# Mutating an antibody against a paired amphipathic helix protein

The target was a paired amphipathic helix protein from Trifolieae, possibly a single domain of it: MKRIYADRPVIDHAYVSEYMHKLKDRFLNAPHVFPSFINIVSSYLHGEKSFDVVIREVGLLFEGNGDDLIDELNNWFSS

The starting antibody Fv, with its heavy and light chains each numbered sequentially: VH: EVQLVESGGGLVQPKGSLKLSCAASGFTLSRYYMNWVRQAPGKGLEWVARITSIYVDYVTYYADSVKDRFTISRDDSQSMLYLQMNNLKTEDTAMYYCVRTTPPYWGQGTSVTVSS VL: DIQMTQSPASLSASVGETVTITCRASGNVYGFVAWFQQKQGKSPQLLVYNTNKLGDGVPSRFSGSGSGTQYSLKINSLQPEDFGSYYCQHNSLSSWTFGGGTKLEIK

Predicted structure:
Amino acid sequence: MKRIYADRPVIDHAYVSEYMHKLKDRFLNAPHVFPSFINIVSSYLHGEKSFDVVIREVGLLFEGNGDDLIDELNNWFSS
Amino acid sequence: EVQLVESGGGLVQPKGSLKLSCAASGFTLSRYYMNWVRQAPGKGLEWVARITSIYVDYVTYYADSVKDRFTISRDDSQSMLYLQMNNLKTEDTAMYYCVRTTPPYWGQGTSVTVSS
Amino acid sequence: DIQMTQSPASLSASVGETVTITCRASGNVYGFVAWFQQKQGKSPQLLVYNTNKLGDGVPSRFSGSGSGTQYSLKINSLQPEDFGSYYCQHNSLSSWTFGGGTKLEIK
């Protein structure tokens, strides 16, 4: 069954905060990852990069250590 | 639930070829890095090959011991991972596992024996 | 490439004991270390990934720790089903590297 935006968790401040905590925890010993992630996502929010570019850059940043986290991120913005 | 089921193993002569398959279910295969890992009888685990996800353009990587002889591929529409093994050698004899990268999940393995 | 040096190669212990298995990486691996259990005749199964995250259904008597180049798997209060082989593993963009393994046997 295809996921759509309307049938997934509401994207609010609490949801975003929980995602950010998961991300920080996943990469606790790779402290460069969280700031880089924030910079990449900020580029999307400021209209500097397309979502496809952002997802690819996040994928490279995570180096296969966060496929589930990328999948979650993709589901936020793909509706 | 996540499931990975390998098949296609068997007995093959040196310099022969064999194609292994791995059927994936319980997750969207295209979104995950996938690996083949092997274990020779009585030995430890040896990584063989990797293919990245759709997000990173399906790039492949190989262990030096199998480079230019083995090819990893995927058919995401059928949720299948493959390992084409050419020019097989007796030292390729092993149990072959299909393994998801993160979070890791292992299949049950398929046995390959390379012998005259 | 990063090498993972796992120790000890074998270990004998009694039910109820606490044991620790270690892996040393040849360079910083940024916590991208997993631990797998393999019982004789079976495929490996995930115990711990990303240093200290338990896999689904893994008993809390297993724990992982470490940073930089030093990583450990601890098994508290050994049970009969815990005997088998254990492997550490490093994940990078391009490859996996396994430690040599530790065979845990009943004393």
């Amino acid at each position: 069954m295809k996921r759509i935006y309307a049938d997934r968790p509401v994207i609010d401040h609490a949801y975003v905060s929980e995602y950010m905590h998961k991300l920080k925890d996943r990469f606790l010993n790779a402290p460069h990852v969280f700031p880089s992630f924030i910079n990449i996502v900020s580029s999307y929010l400021h209209g500097e990069k397309s979502f496809d570019v952002v997802i690819r850059e996040v994928g490279l940043l995570f180096e296969g250590n966060g496929d589930d986290l990328i999948d979650e991120l993709n589901n936020w913005f793909s509706s | 639930e996540v499931q990975l089921v390998e098949s296609g193993g068997g007995l093959v002569q040196p310099k022969g070829s064999l194609k292994l398959s791995c059927a994936a279910s319980g997750f969207t295969l295209s979104r995950y890095y996938m690996n083949w890992v092997r274990q020779a009888p009585g030995k430890g685990l040896e990584w063989v090959a990797r293919i990245t996800s759709i997000y990173v353009d399906y790039v492949t990587y190989y262990a030096d011991s199998v480079k230019d002889r083995f090819t990893i591929s995927r058919d995401d529409s059928q949720s299948m991972l493959y390992l084409q093994m050419n020019n097989l050698k007796t030292e390729d004899t092993a149990m072959y596992y299909c393994v998801r990268t993160t979070p890791p999940y292992w299949g049950q393995g398929t046995s390959v024996t390379v012998s005259s | 490439d990063i090498q993972m040096t796992q120790s000890p190669a074998s270990l004998s212990a009694s039910v109820g004991e606490t044991v620790t298995i270690t892996c040393r990486a040849s360079g910083n691996v940024y916590g991208f270390v997993a631990w797998f259990q393999q019982k004789q005749g079976k495929s490996p199964q995930l115990l711990v990934y990303n240093t200290n995250k338990l896999g689904d259904g893994v008993p809390s008597r297993f724990s992982g720790s470490g940073s930089g180049t030093q990583y450990s798997l601890k098994i508290n209060s050994l049970q009969p089903e815990d005997f088998g082989s254990y492997y550490c593993q490093h994940n990078s963009l391009s490859s996996w590297t396994f430690g040599g393994g530790t065979k845990l046997e009943i004393k």

Every structure and outcome described here is a computed prediction, and no affinity was measured.

1. With tyrosine in place of light Asn91 and threonine in place of light Ser92, the variant scored far below the starting design, which remained the reference. Both positions lie in CDR-L3, where Asn91 had hydrogen-bonded to target Asn65 and Ser92 had grazed target Glu63. The variant could not be placed reliably on the target. A large ring may not fit beside this target loop, though threonine's extra methyl group could also have been responsible.

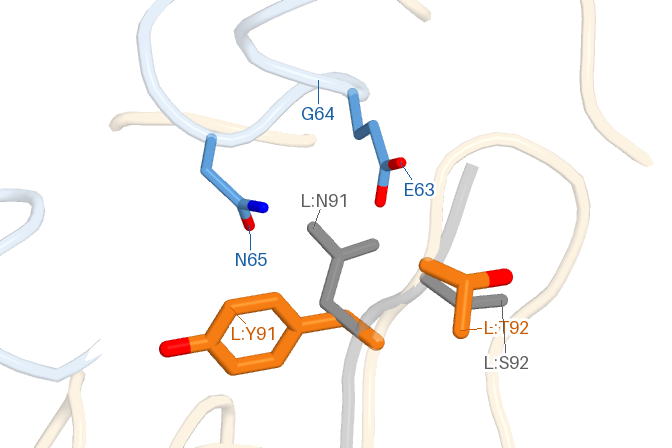
Light Asn91 to tyrosine and Ser92 to threonine near target Glu63, Gly64 and Asn65, with old side chains gray, new ones orange and target residues blue. Only one of the repeated predictions is pictured each time, with dashes for its possible hydrogen bonds; the text follows the consensus of the predictions, so the two can differ.

2. Asparagine in place of heavy Arg31, together with lysine in place of heavy Pro103, left predicted binding about the same, and neither was kept. In CDR-H1, Asn31 traded arginine's salt bridge with target Asp71 for a hydrogen bond. In CDR-H3, Pro103 had rested against target Asp68, but lysine found no stable partner despite its complementary charge. Heavy Tyr32 picked up Asp68 and heavy Thr102 gained a hydrogen bond to target Asp67, which may have offset the losses.

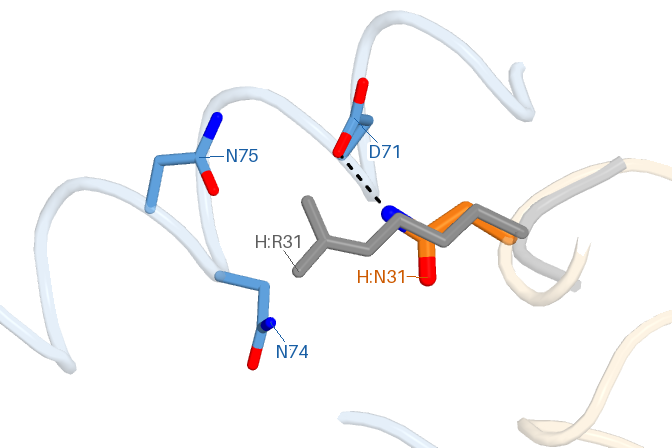
Heavy Arg31 to asparagine, with target Asp71, Asn74 and Asn75.

3. Asparagine in place of heavy Arg31, this time with threonine in place of light Phe32, was expected to hurt binding and was dropped. The CDR-L1 phenylalanine had lain against target Phe27 and Asn65, and the variant had no dependable binding geometry. Because Asn31 had been tolerated in variant 2, the likelier cause was the lost ring: threonine offers little surface to an aromatic neighbor.

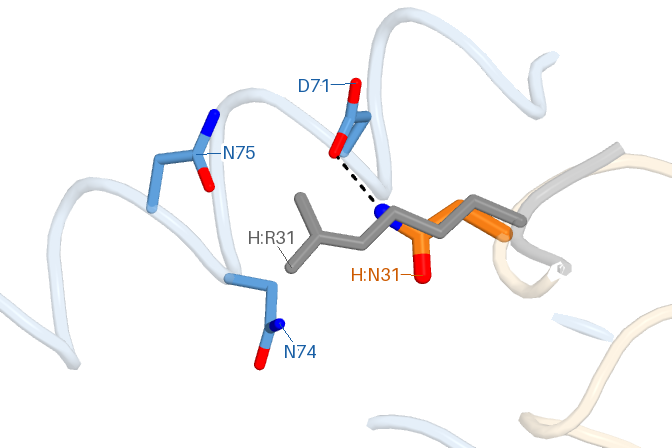
Heavy Arg31 to asparagine beside target Asp71, Asn74 and Asn75.

4. A variant carrying glutamate in place of light Asn91 and lysine in place of light Leu93 scored level with the reference, which stayed unchanged. Glu91 only brushed target Asn65, giving up the hydrogen bond. Lys93 lay against target Glu63 as leucine had, without forming a salt bridge. Elsewhere, heavy Tyr32 gained a hydrogen bond to target Asp71 while light Phe32 lost touch with target Phe27. The bond from position 91 appeared to be dispensable.

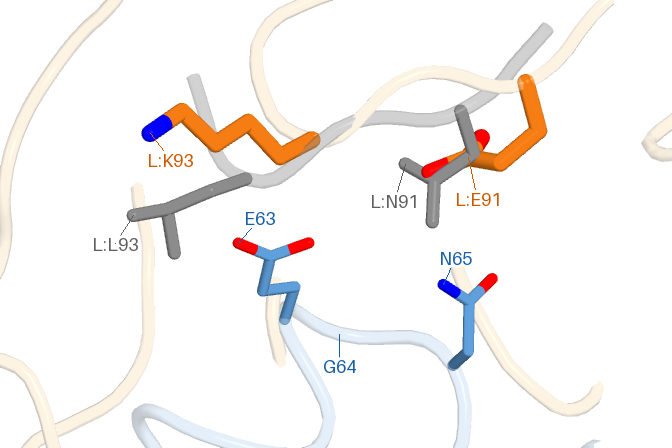
Light Asn91 to glutamate and Leu93 to lysine, with target Glu63, Gly64 and Asn65.

5. Leucine in place of light Tyr30 and aspartate in place of light Phe32 were predicted to impair binding severely, and the pair was discarded. Tyr30 had covered target Asn29 and Ala30, next to Phe32's contact with target Phe27. With both CDR-L1 rings gone, the prediction gave no trustworthy arrangement of the complex. A charged group against Phe27 would be costly to strip of water, so aspartate was the stronger suspect.

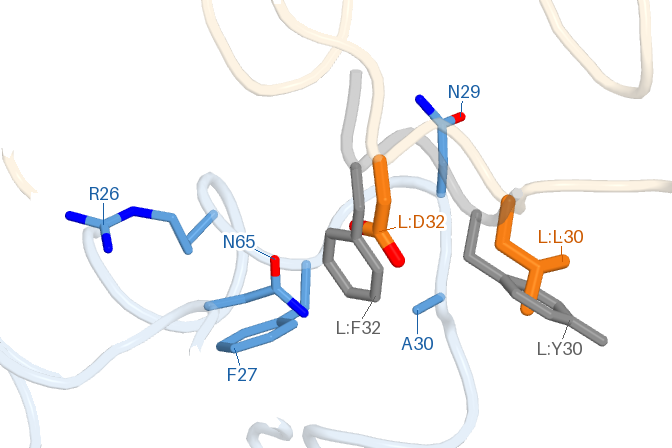
Light Phe32 to aspartate and Tyr30 to leucine, overlaid on the earlier design's pose, with target Arg26, Phe27, Asn29, Ala30 and Asn65.

6. Putting tryptophan in place of light Tyr30 and asparagine in place of light Tyr49 made no real difference to predicted binding, so the reference stood. Trp30 kept target Ala30 and reached Pro31 and His32 instead of Asn29, which gained a hydrogen bond from light Thr51. The framework residue Tyr49 had only skimmed target Arg26, and asparagine made no lasting contact. There seemed to be room for a larger ring at position 30, but no evident reward.

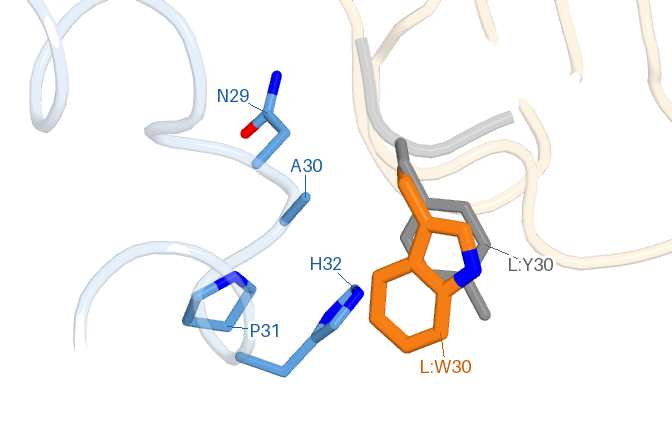
Light Tyr30 to tryptophan, with target Asn29, Ala30, Pro31 and His32.

7. The variant with glutamate in place of heavy Tyr33 and isoleucine in place of light Leu93 fell far below the reference in score and went no further. Tyr33, in CDR-H1, had lain over target Gly64 and made a backbone hydrogen bond with target Asp67, while Leu93 had touched target Glu63. How the variant would sit was uncertain. Isoleucine is a modest change, whereas glutamate removed a flat ring and brought negative charge toward an acidic surface, making it the more plausible cause.

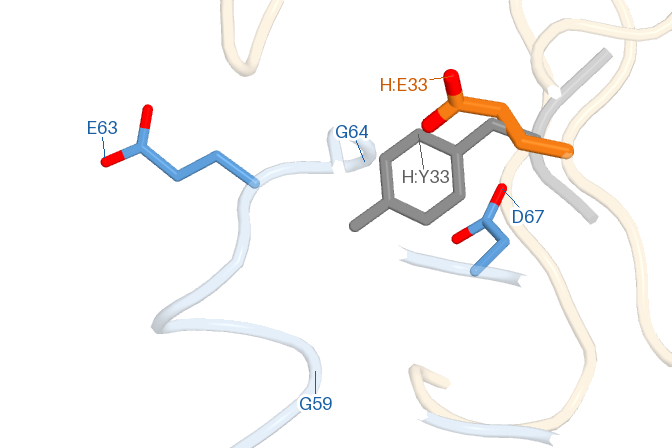
Heavy Tyr33 to glutamate, overlaid on the earlier design's pose, with target Gly59, Glu63, Gly64 and Asp67.

8. Phenylalanine in place of heavy Asp57, paired with asparagine in place of light Gly31, scored below the reference and was set aside. Asp57 in CDR-H2 had formed a salt bridge with target Arg56, and Gly31 in CDR-L1 had been just within reach of target Asn29. No reliable complex emerged. Phenylalanine cannot make that bridge, and replacing a glycine can strain or crowd a loop, so either mutation could have mattered.

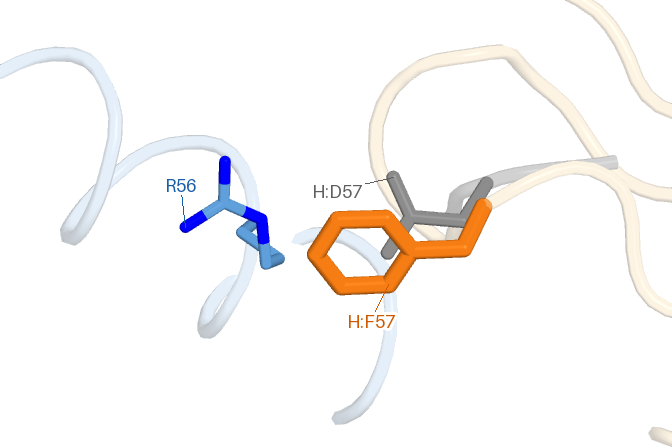
Heavy Asp57 to phenylalanine, with target Arg56.

9. Phenylalanine in place of light Thr51 and serine in place of light Asn91 were expected neither to help nor to hurt, and the reference was retained. In CDR-L2, Phe51 stayed as marginal to target Asn29 as threonine had been. Ser91 lost the hydrogen bond to target Asn65, keeping only a faint contact. As in variant 4, heavy Tyr32 gained a hydrogen bond to target Asp71, which may have compensated.

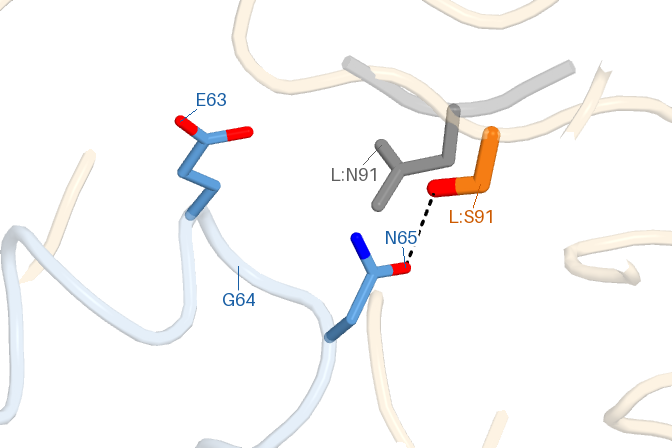
Light Asn91 to serine, with target Glu63, Gly64 and Asn65.

10. With isoleucine in place of light Val29 and arginine in place of light Lys53, the variant scored above the reference and replaced it. Neither valine nor isoleucine at this CDR-L1 position steadily touched the target. In CDR-L2, arginine preserved the salt bridge with target Asp25, although it also came near the like-charged target Arg26. The contacts did not explain the gain. Arginine's broad charged tip may suit Asp25, or isoleucine may support its loop from within.

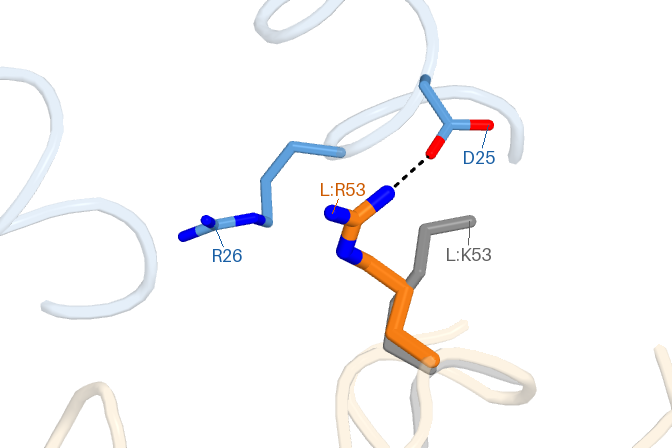
Light Lys53 to arginine, with target Asp25 and Arg26.

11. Next came phenylalanine in place of heavy Tyr32 and aspartate in place of heavy Tyr33, a combination predicted to impair binding and not adopted. In the reference, Tyr32 had lain along target Asp67 and Asp68, and Tyr33 along target Glu63, Gly64 and Asp67. The variant's position on the target was unresolved. As in variant 7, an acid at position 33 probably met repulsion, though losing Tyr32's hydroxyl may have contributed.

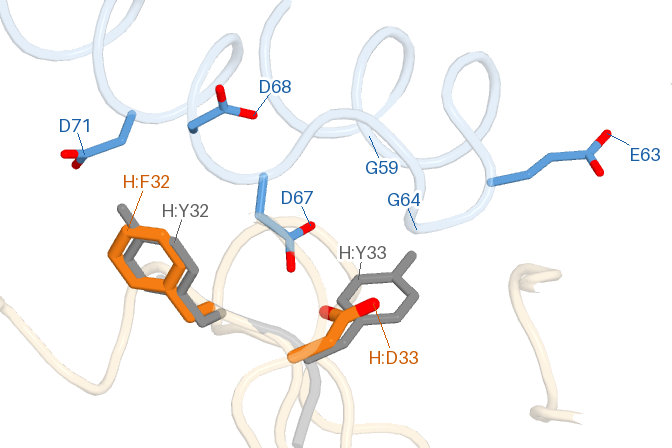
Heavy Tyr33 to aspartate and Tyr32 to phenylalanine, with target Gly59, Glu63, Gly64, Asp67, Asp68 and Asp71.

12. Asparagine in place of light Tyr30 and alanine in place of light Leu93 were predicted to improve binding, and both entered the reference. Asn30 still touched target Ala30, and Ala93 still touched target Glu63. With the same partners before and after, the reason for the improvement was unclear. Smaller side chains evidently sufficed to reach these target loop residues, and neither position seemed to need a large hydrophobic group.

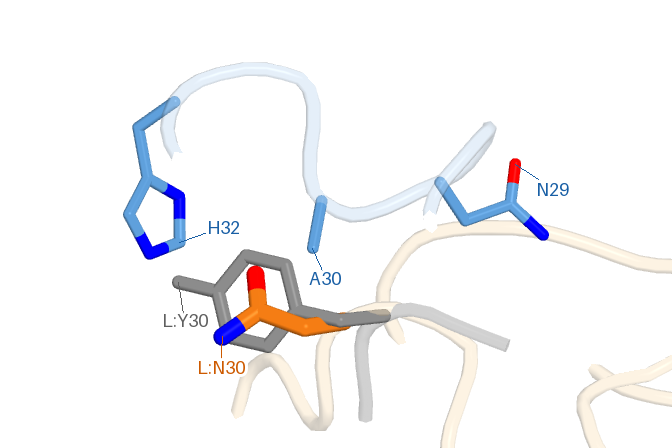
Light Tyr30 to asparagine, with target Asn29, Ala30 and His32.

13. A variant with tryptophan in place of both light Phe32 and light Asn50 scored far below the reference and was rejected. Trp32 kept target Phe27 and Asn65 but exchanged Ala30 for Arg26. Trp50, in CDR-L2, also leaned on target Arg26, as asparagine had. Little contact was lost, so the contacts alone did not account for the drop. Two bulky rings converging on the same arginine may have crowded each other.

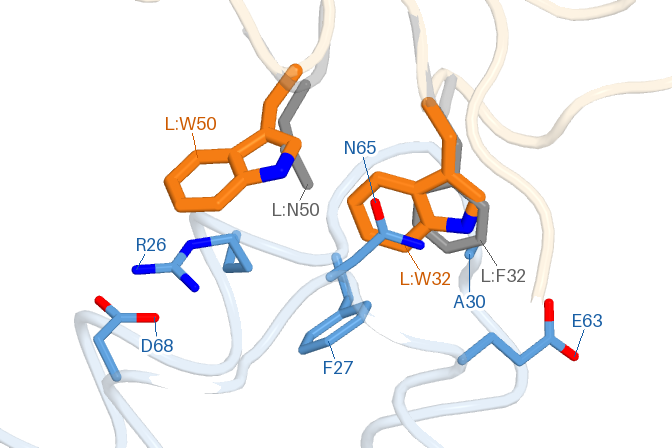
Light Phe32 and Asn50 to tryptophan, with target Arg26, Phe27, Ala30, Glu63, Asn65 and Asp68.

14. Glycine in place of heavy Tyr32, with threonine in place of light Ser92, was expected to hurt binding badly, and the reference held. The tyrosine had covered target Asp67 and Asp68, whereas glycine scarcely reached Asp67. Heavy Val56 also lost its hydrophobic contact with target Leu60. Thr92 grazed target Glu63 just as serine had. The missing ring was the more obvious explanation, but Thr92 had also been present in variant 1 and could not be cleared.

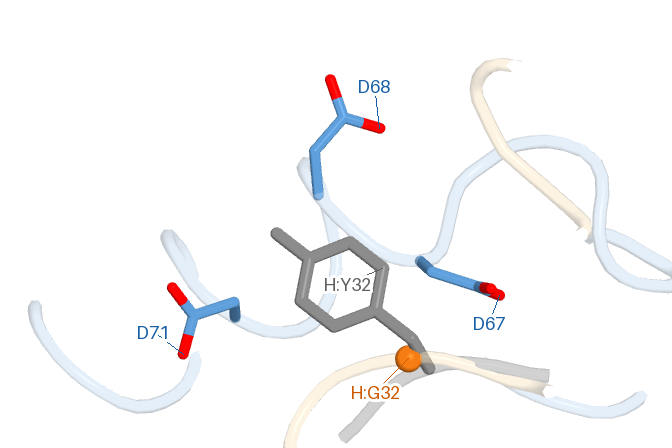
Heavy Tyr32 to glycine, with target Asp67, Asp68 and Asp71.

15. Tryptophan in place of light Phe32, now alongside serine in place of light Asn91, scored above the reference, and both mutations were carried forward. Trp32 held target Phe27 and Asn65 and reached Asn29 instead of Ala30. Ser91 gave up asparagine's hydrogen bonds to target Asn65 and the backbone of target Glu63. Light Arg53 also no longer sat close to target Arg26. Serine had been part of a neutral pair in variant 9, so the larger ring may have supplied the gain, perhaps using room the serine freed. This also suggested that variant 13 had suffered from Trp50, or from tryptophan at 32 having bulkier neighbors.

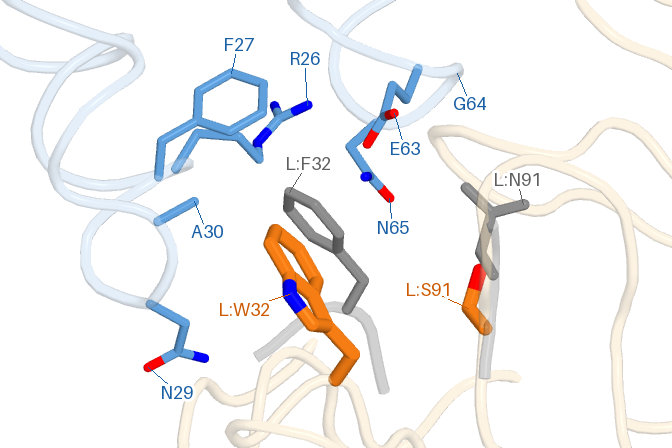
Light Phe32 to tryptophan and Asn91 to serine, with target Arg26, Phe27, Asn29, Ala30, Glu63, Gly64 and Asn65.

16. Leucine in place of heavy Tyr55 and serine in place of heavy Pro103 were predicted to impair binding sharply, and neither was retained. Tyr55 in CDR-H2 had nestled against target Ile55 and Ile70 while hydrogen-bonding to target Asn74, and Pro103 had met target Asp68. The variant lacked a well-defined placement. Leucine is hydrophobic but shorter than tyrosine and has no hydroxyl. Since replacing Pro103 had been tolerated in variant 2, the tyrosine was probably the greater loss.

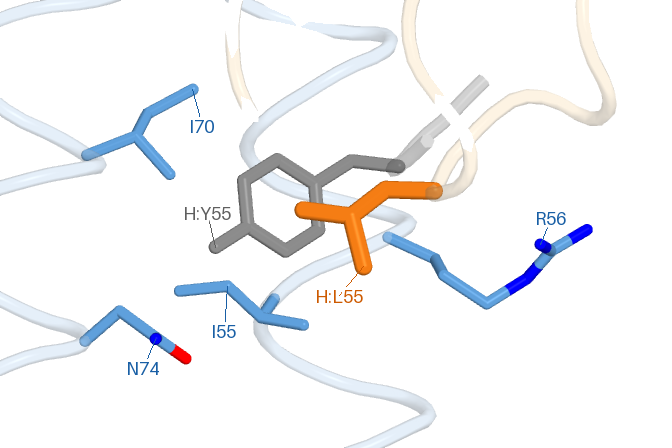
Heavy Tyr55 to leucine, overlaid on the earlier design's pose, with target Ile55, Arg56, Ile70 and Asn74.

17. With arginine in place of heavy Tyr55 and aspartate in place of heavy Thr101, the score was far below that of the reference, which stayed as it was. Again no convincing complex was predicted. Arginine can donate hydrogen bonds, but its charge is a poor match for target Ile55 and Ile70. Thr101 in CDR-H3 had lightly touched target Gly64, so aspartate there added negative charge near an already acidic stretch. Both mutations may have contributed.

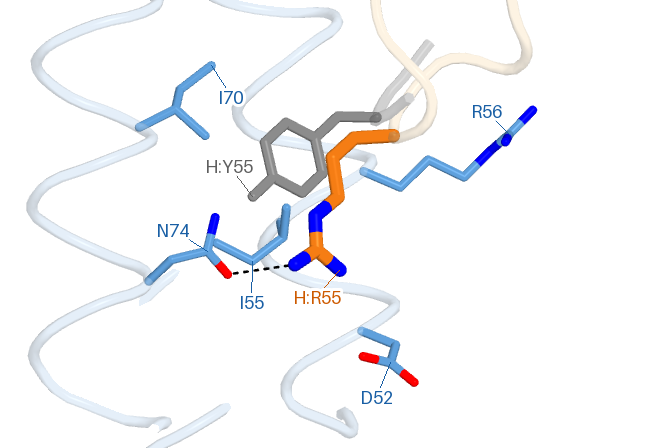
Heavy Tyr55 to arginine, with target Asp52, Ile55, Arg56, Ile70 and Asn74.

18. Histidine in place of heavy Tyr32 and lysine in place of light Arg53 were expected to hurt binding considerably and were not kept. In the reference, Tyr32 had stretched across target Asp67, Asp68 and Asp71, hydrogen-bonding to Asp71. The shorter histidine touched only Asp67. Lys53 maintained the salt bridge with target Asp25, so the contacts pointed toward the lost tyrosine, although returning to lysine may also have undone some of variant 10's gain.

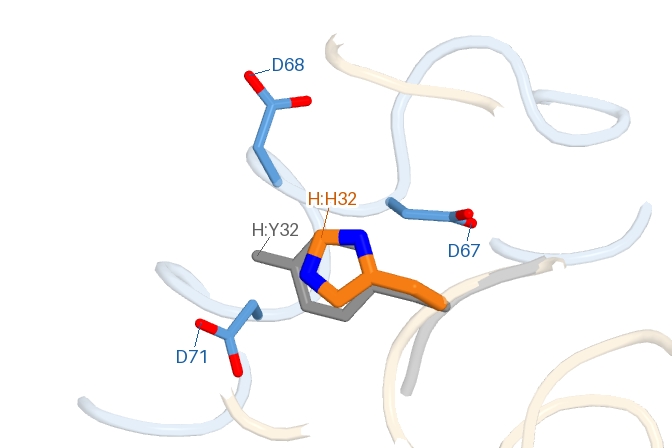
Heavy Tyr32 to histidine, with target Asp67, Asp68 and Asp71.

The best design overall was variant 15, which scored far above the start and had a confidently predicted interface. Its mutations were all in the light chain: Ile29, Asn30, Trp32, Arg53, Ser91 and Ala93.

Its sequence was: VH: EVQLVESGGGLVQPKGSLKLSCAASGFTLSRYYMNWVRQAPGKGLEWVARITSIYVDYVTYYADSVKDRFTISRDDSQSMLYLQMNNLKTEDTAMYYCVRTTPPYWGQGTSVTVSS VL: DIQMTQSPASLSASVGETVTITCRASGNINGWVAWFQQKQGKSPQLLVYNTNRLGDGVPSRFSGSGSGTQYSLKINSLQPEDFGSYYCQHSSASSWTFGGGTKLEIK

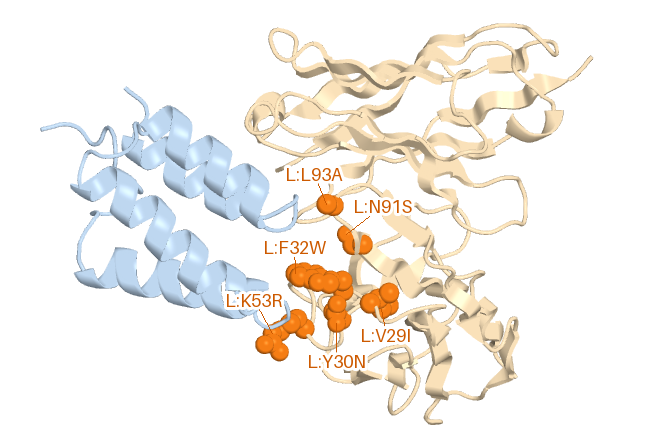
The whole final complex, with the target pale blue, the antibody pale orange and side chains that differ from the start shown as orange spheres.

Mutations always came in pairs, so the preferences at single positions remain inferences. On the heavy chain, the predictions favored keeping the tyrosines. Tyr32 spanned target Asp67, Asp68 and Asp71, Tyr33 covered target Glu63 and Gly64, and Tyr55 combined hydrophobic contact at target Ile55 and Ile70 with a hydrogen bond to Asn74. Every variant that replaced one of them scored lower. Supporting them were Val56 against target Gly59 and Leu60, Thr102 hydrogen-bonded to the backbone of target Gly64, and Arg31 paired with target Asp71, where asparagine could also be tolerated.

On the light chain, the predictions favored an aromatic ring at 32 against target Phe27 and Asn65, best as tryptophan accompanied by serine at 91. They also favored a positive side chain at 53 for target Asp25, a compact asparagine at 50 beside target Arg26, and smaller residues at 30 and 93. They argued against acids at heavy 33, small polar or charged residues at light 32, and large rings at light 50 or 91. Above all, they favored well-placed aromatic surfaces with room around them, even at the cost of a hydrogen bond.